Student: The target is the bacterial large ribosomal subunit protein uL22: MSEKVRALHKNSNISPQKAGLMADAIRGLNVDRAIAVLALSPTKSARLYEKVLKSAIANAEQNHGLDVDALFVSEAKADAGMTLKRFRPKGMGRMRKRFHRHSHLTVSVSERG

The starting antibody Fv, numbered sequentially along each chain, is: VH: QVQLQESGPGLVKPSETLSLTCTVSGFSVSRASWHWVRQAPGKGLEWLGVIYSNGRTDYNTPFTSRLTISVDTSKNQFSLKLSSVTAADTAVYYCAREHIGILDHWGQGTLVTVSS VL: EIVLTQSPDFQSVTPKEKVTITCRASQSVEVFLHWYQQKPDQSPKLLIKHAKVLLSGIPSRFSGSGSGTDFTLTINSLEAEDAATYYCQQNDSLPWTFGQGTKLEIK

Folding the sequences together gives this model.
């Protein structure tokens, strides 16, 4: 099996649910198509995954000597990170909970077999 | 830092084989996909083919029977052979490196004239 | 095979004018459309990748737009050094193809 080269960005300010949708969109794609998908998408998760994917590609090229045009996204996932709880006043002294979920974003690239 | 230089005969007789070499410096030829592109005088760019890091090739349809692209890792070079040439094959030939789907480095080009 | 048709084939322009070059693909190439500049007796130089992403070192007066079949390269305030032939190129599918080129000259 081809060598797997991983990049991880801990506690990104994005919910695992939203990040997971972007991970699903790039998983299995050749890196050039994955880069294009992320660049086309206007979402915050796309910007975050773009950074993680570029790190994995750079690591594969510089540290592992791999041909980046032979790489595909072999792993893309978002795991739950920390959650911040916030309270926002609403109306006459009422309080409303708000949750700021964070995610650990993982992208791995591998050569196709 | 990556540099590509085409070399080979500038004149080739009809029906013979055009043979060009691209010398790569500043990067290992085994770590990328490499392309040939040509341009007939006064005309546009024409993609000829690619060799991948695993040795596979893909050629433009009109050239599938005549074109061979190969790699010599010991010399850090890749090459083009185009058989049975005619005057229509007179062109400037460019070699280029693919990086993340785009041709980011090109050689300076070499003119090959097909003439008796 | 995906045919890329550029317009215009040739344009003579005054410095500081805005220049627009179009590229139409015979079928969708999504955003896998790139723009090259070629000056006389030089190899092509990549300006814009994926329709709109400007490469490092390319002046900000260059911009790209479009997706699918219709693409535009814009030079917002033309400079004398921009006189060249411009090509669009797609790598959505094999074979890779180029447009026929657009030659810009300075009046």

Tutor: Every structure and outcome here is a computed prediction, not a measurement.

Student: Heavy E98 lies against target D69, and the heavy G101 backbone hydrogen-bonds to it. Is heavy E98W with G101E neutral for binding?

Tutor: No, it is predicted to be highly detrimental, with no reliable pose. Tryptophan's bulk or the new acid near D69 could be responsible. The starting design remains the current lead.

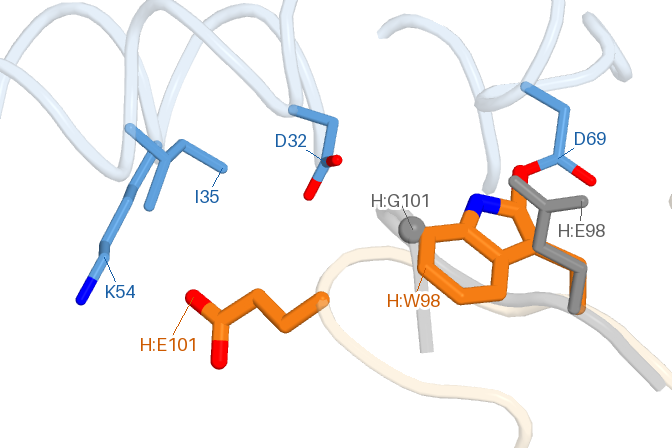
Heavy E98W and G101E with target D32, I35, K54 and D69, showing old side chains in gray, new ones in orange and target residues in blue. These views use one predicted model apiece and draw its polar contacts as dashes; the text goes by what most predictions agree on, which may be fewer bonds.

Student: Does heavy G101K, at that same backbone contact, retain, exceed or fall short of the current lead's binding?

Tutor: It exceeds it in the prediction and is carried forward. Lysine keeps the backbone bond and rests against target D32, while heavy I100 gains target I35 and I57. A positive charge probably suits this acidic patch.

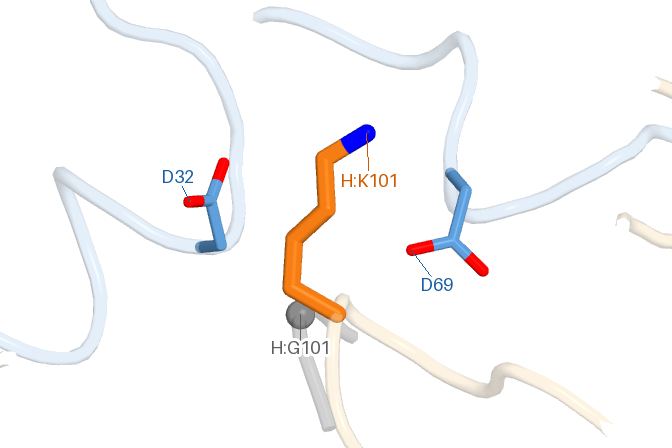
Heavy G101K with target D32 and D69.

Student: Light F32 contacts target R33 and A36, and light K52 grazes target A39 and L40. Does light F32W with K52P make a better binder?

Tutor: No, a poorer one is predicted. Tryptophan adds target D32 and proline meets L40, so the contacts don't explain the decline.

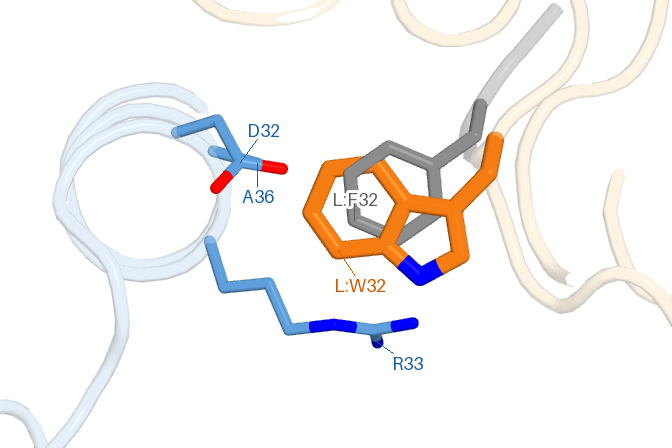
Light F32W with target D32, R33 and A36.

Student: Heavy S53 hydrogen-bonds to target D67. Is heavy S53H neutral?

Tutor: No, predicted binding is far worse, and the pose is uncertain. A ring may not fit where the small hydroxyl meets the carboxylate.

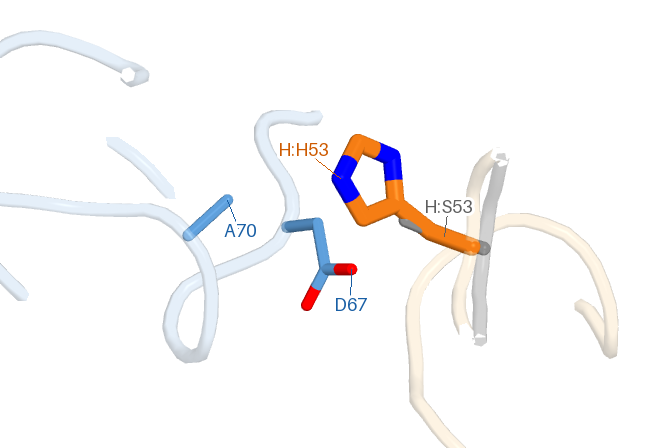
Heavy S53H with target D67 and A70.

Student: Heavy A32 brushes target D67, the partner of heavy S53. Where does heavy A32H with S53Y stand against the current lead?

Tutor: It falls far short in the prediction, without a dependable pose. Crowding around D67 is again plausible, though either mutation could be at fault.

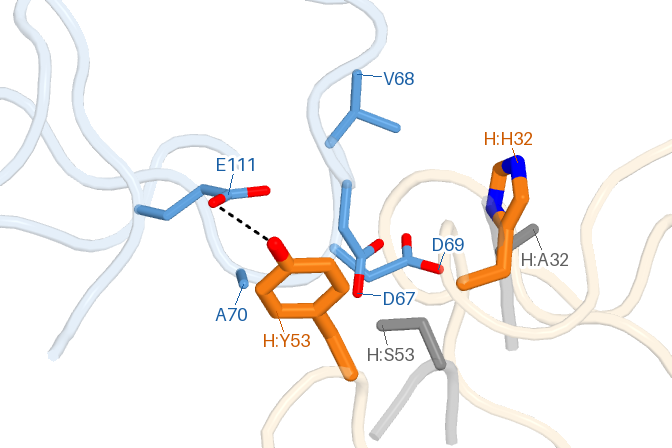
Heavy A32H and S53Y with target D67, V68, D69 and A70.

Student: Light D92 forms a salt bridge with target R33, while light K52 skims target A39 and L40. Is light K52D with D92Y an improvement?

Tutor: No, it is modelled as a much poorer binder that cannot be placed reliably. Losing the arginine's charge partner may matter, but the mutations aren't separated.

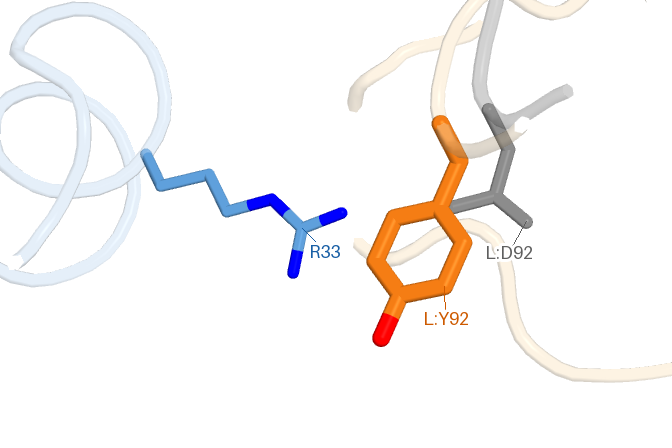
Light D92Y with target R33.

Student: Heavy I102, in CDR-H3, has no lasting target contact. Is heavy I102L neutral?

Tutor: No, it is predicted to be beneficial and joins the current lead. Leucine has no lasting contact either, but heavy F27 now touches target E61, so the effect may be indirect.

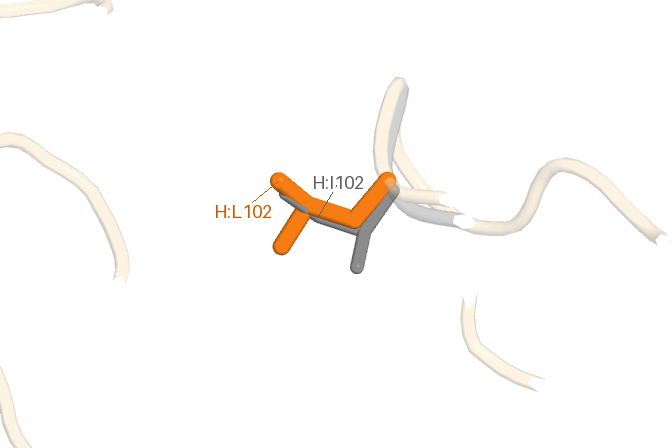
Heavy I102L, with no target residue close enough to draw.

Student: Light V31 touches target L40, and light F32 touches target R33 and A36. How does light V31P with F32W compare?

Tutor: Its computed binding falls far short, with no trustworthy pose. Proline may distort CDR-L1, although F32W also appears in an earlier losing pair.

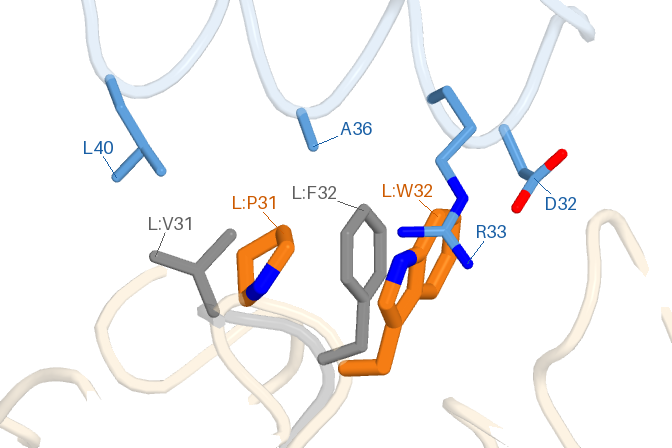
Light V31P and F32W laid onto the earlier design's pose, with target D32, R33, A36 and L40.

Student: Heavy K101 contacts target D32 and bonds to D69 through its backbone. Does heavy K101D bind better?

Tutor: No, it is expected to bind far more poorly, and its placement is unclear. The two target aspartates probably repel another acid.

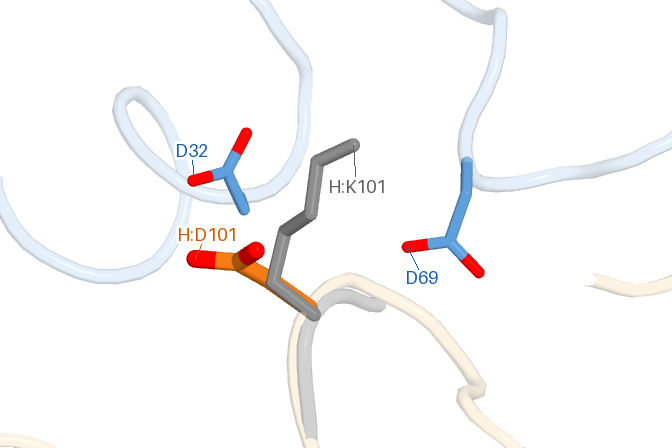
Heavy K101D laid onto the earlier design's pose, with target D32 and D69.

Student: Heavy Y52 has no consistent contact, and heavy E98 sits against target D69. Is heavy Y52H with E98S neutral?

Tutor: No, the model finds it beneficial, and both mutations are kept. Heavy H52 still lacks a consistent contact, but S98 hydrogen-bonds to target D69. Heavy S33 and K101 now pack against D69, and S33 bonds to target D67. Relieving charge repulsion is the likely reason, though Y52H may contribute.

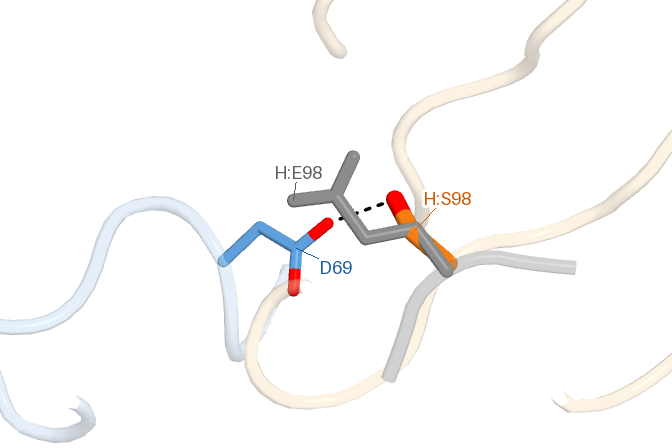
Heavy E98S with target D69.

Student: Light N91 only grazes target R33. Does light N91W retain the current lead's binding?

Tutor: It is predicted to fall short. Tryptophan lies against target D32 and R33, but heavy I100 loses target I35, suggesting that the ring displaces CDR-H3.

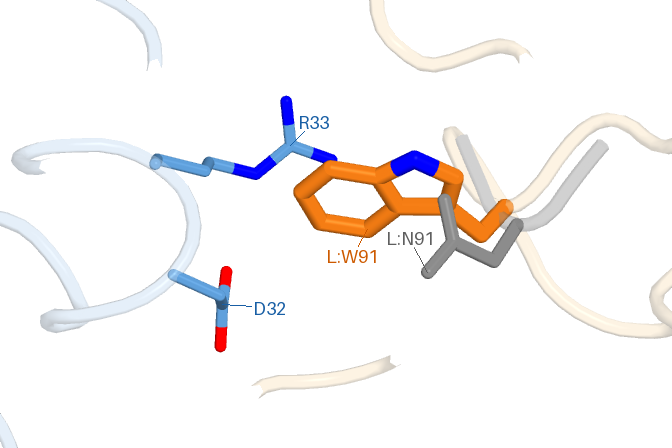
Light N91W with target D32 and R33.

Student: Heavy S98 hydrogen-bonds to target D69. Is heavy S98G the better binder?

Tutor: No, it is modelled as poorer. Glycine hardly reaches D69, heavy K101 stops packing there, and heavy S33 switches its bond from target D67 to D69. The lost hydroxyl probably organizes this network.

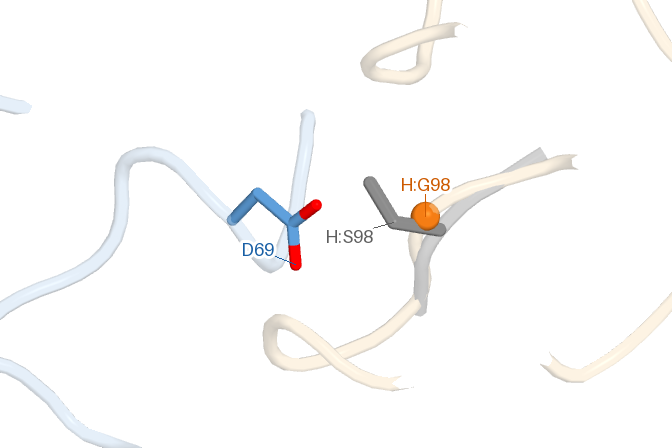
Heavy S98G with target D69.

Student: Heavy I100 nestles among target D32, I35, I57 and V68, with a backbone bond to D69. Is heavy I100N neutral?

Tutor: No, it is predicted to be detrimental. Asparagine loses I35 and I57 while keeping the rest, presumably because an amide suits those hydrophobic residues poorly.

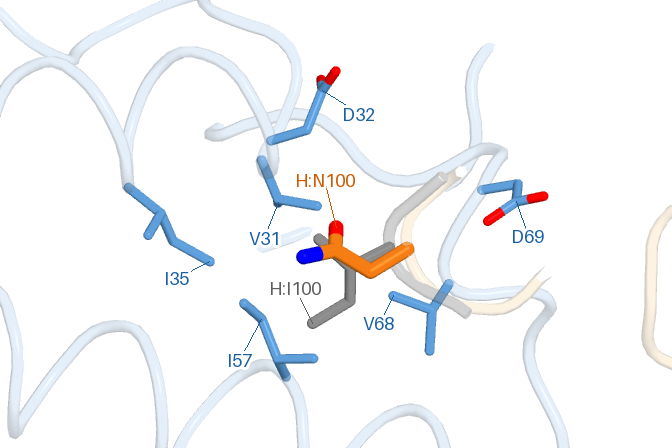
Heavy I100N with target D32, I35, I57, V68 and D69.

Student: Light F32 rests on target R33 and A36. Does light F32Y match, beat or trail the current lead?

Tutor: It roughly matches it in predicted binding and isn't adopted. The contacts persist, so the added hydroxyl seems to offer little.

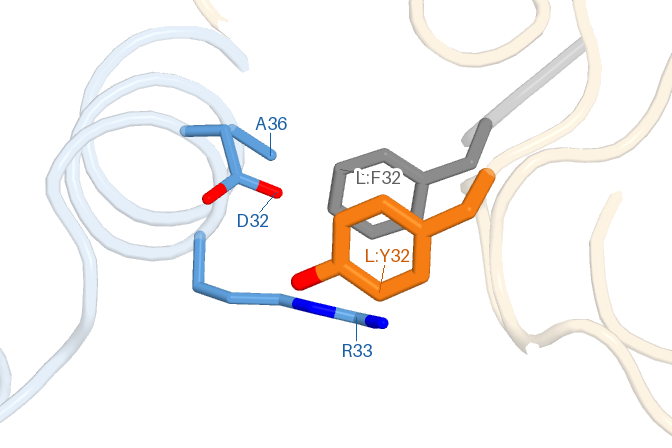
Light F32Y with target D32, R33 and A36.

Student: Heavy I100 occupies that hydrophobic patch, and light E30 forms a salt bridge with target R33. Is heavy I100K with light E30W better?

Tutor: No, predicted binding is far poorer. Lysine keeps only target V68 and the D69 backbone bond. Tryptophan trades the bridge for target A36, V37 and L40, and heavy R31 bonds to the target E61 backbone. The lost packing and charge pairing probably outweigh these gains, in unknown shares.

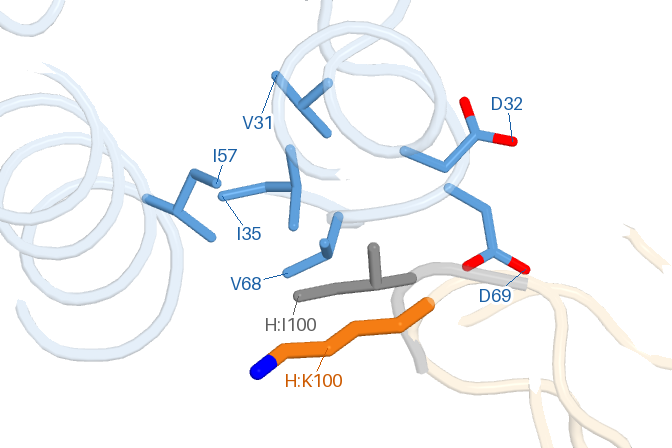
Heavy I100K with target D32, I35, I57, V68 and D69.

Student: Heavy S33 bonds to target D67 and touches D69. Is heavy S33G neutral?

Tutor: Yes, about neutral in the model, so the current lead stays. Glycine scarcely reaches either aspartate, suggesting that these serine contacts are dispensable.

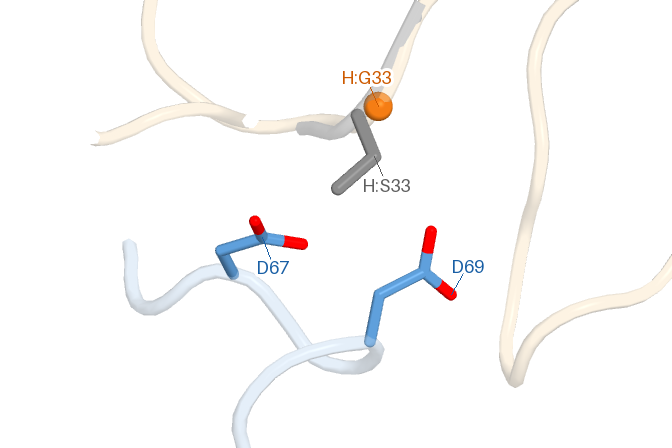
Heavy S33G with target D67 and D69.

Student: Heavy R31 lies against target G65. Does heavy R31K retain, exceed or fall short of the current lead's binding?

Tutor: It is predicted to retain it, and arginine stays. Lysine also touches G65, so either long, basic side chain seems to serve.

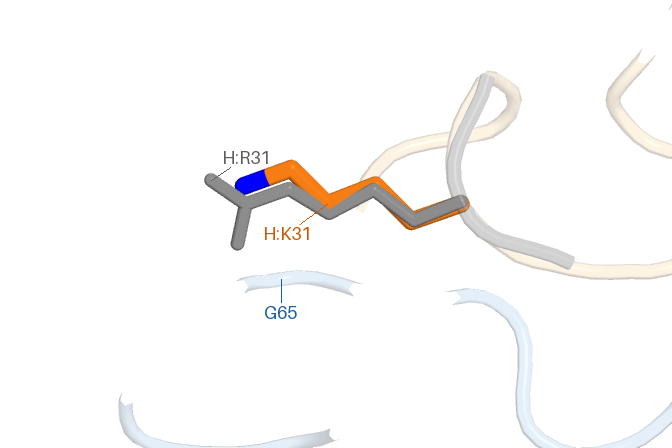
Heavy R31K with target G65.

Student: Heavy K101 now packs against target D32 and D69, with a salt bridge to D32 and a backbone bond to D69. Does heavy K101G bind better?

Tutor: No, it is expected to bind far worse. Only the backbone bond survives, which suggests that lysine's charge and packing matter greatly.

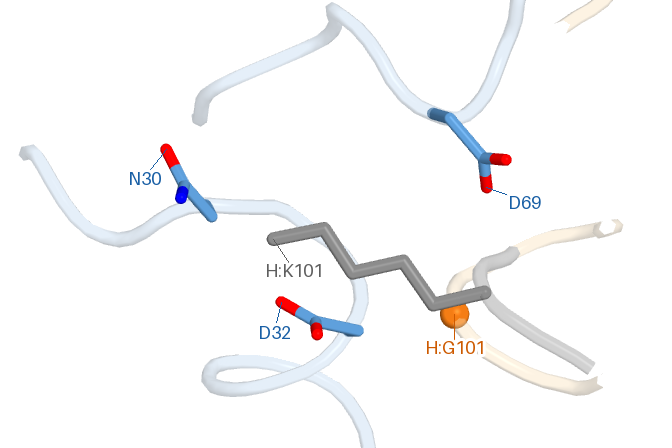
Heavy K101G with target N30, D32 and D69.

Student: Which design is best overall?

Tutor: The one carrying heavy Y52H, E98S, G101K and I102L. It has a confidently modelled interface and is predicted to bind far better than the start: VH: QVQLQESGPGLVKPSETLSLTCTVSGFSVSRASWHWVRQAPGKGLEWLGVIHSNGRTDYNTPFTSRLTISVDTSKNQFSLKLSSVTAADTAVYYCARSHIKLLDHWGQGTLVTVSS VL: EIVLTQSPDFQSVTPKEKVTITCRASQSVEVFLHWYQQKPDQSPKLLIKHAKVLLSGIPSRFSGSGSGTDFTLTINSLEAEDAATYYCQQNDSLPWTFGQGTKLEIK

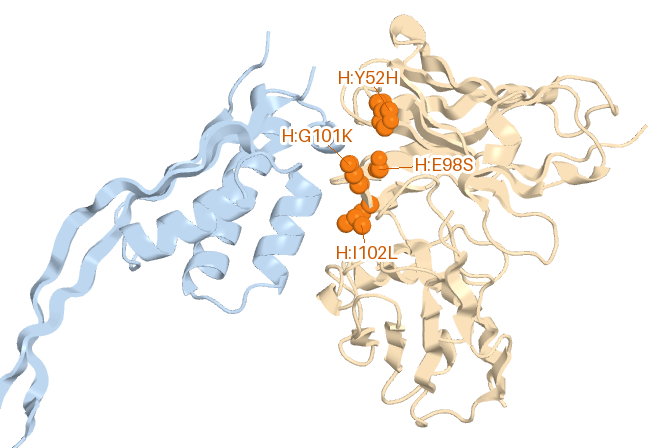
The whole final complex, with the target pale blue, the binder pale orange and side chains that differ from the start as orange spheres.

Student: What does this target want from a binder?

Tutor: The predictions favor a CDR-H3 matched to acidic residues beside a hydrophobic patch. That means a small hydroxyl at heavy 98 for target D69, a hydrophobic side chain at heavy 100 for target I35, I57 and V68, and lysine at heavy 101 for target D32. Leucine at heavy 102 seems to help indirectly.

They also favor keeping serine at heavy 53 for target D67, and phenylalanine or tyrosine at light 32. The acids at light 30 and 92 appear to suit target R33, though that evidence comes from paired mutations. They disfavor acids near target D32 and D69, bulk near D67, polar residues at heavy 100, and large rings that add contacts at the expense of existing ones.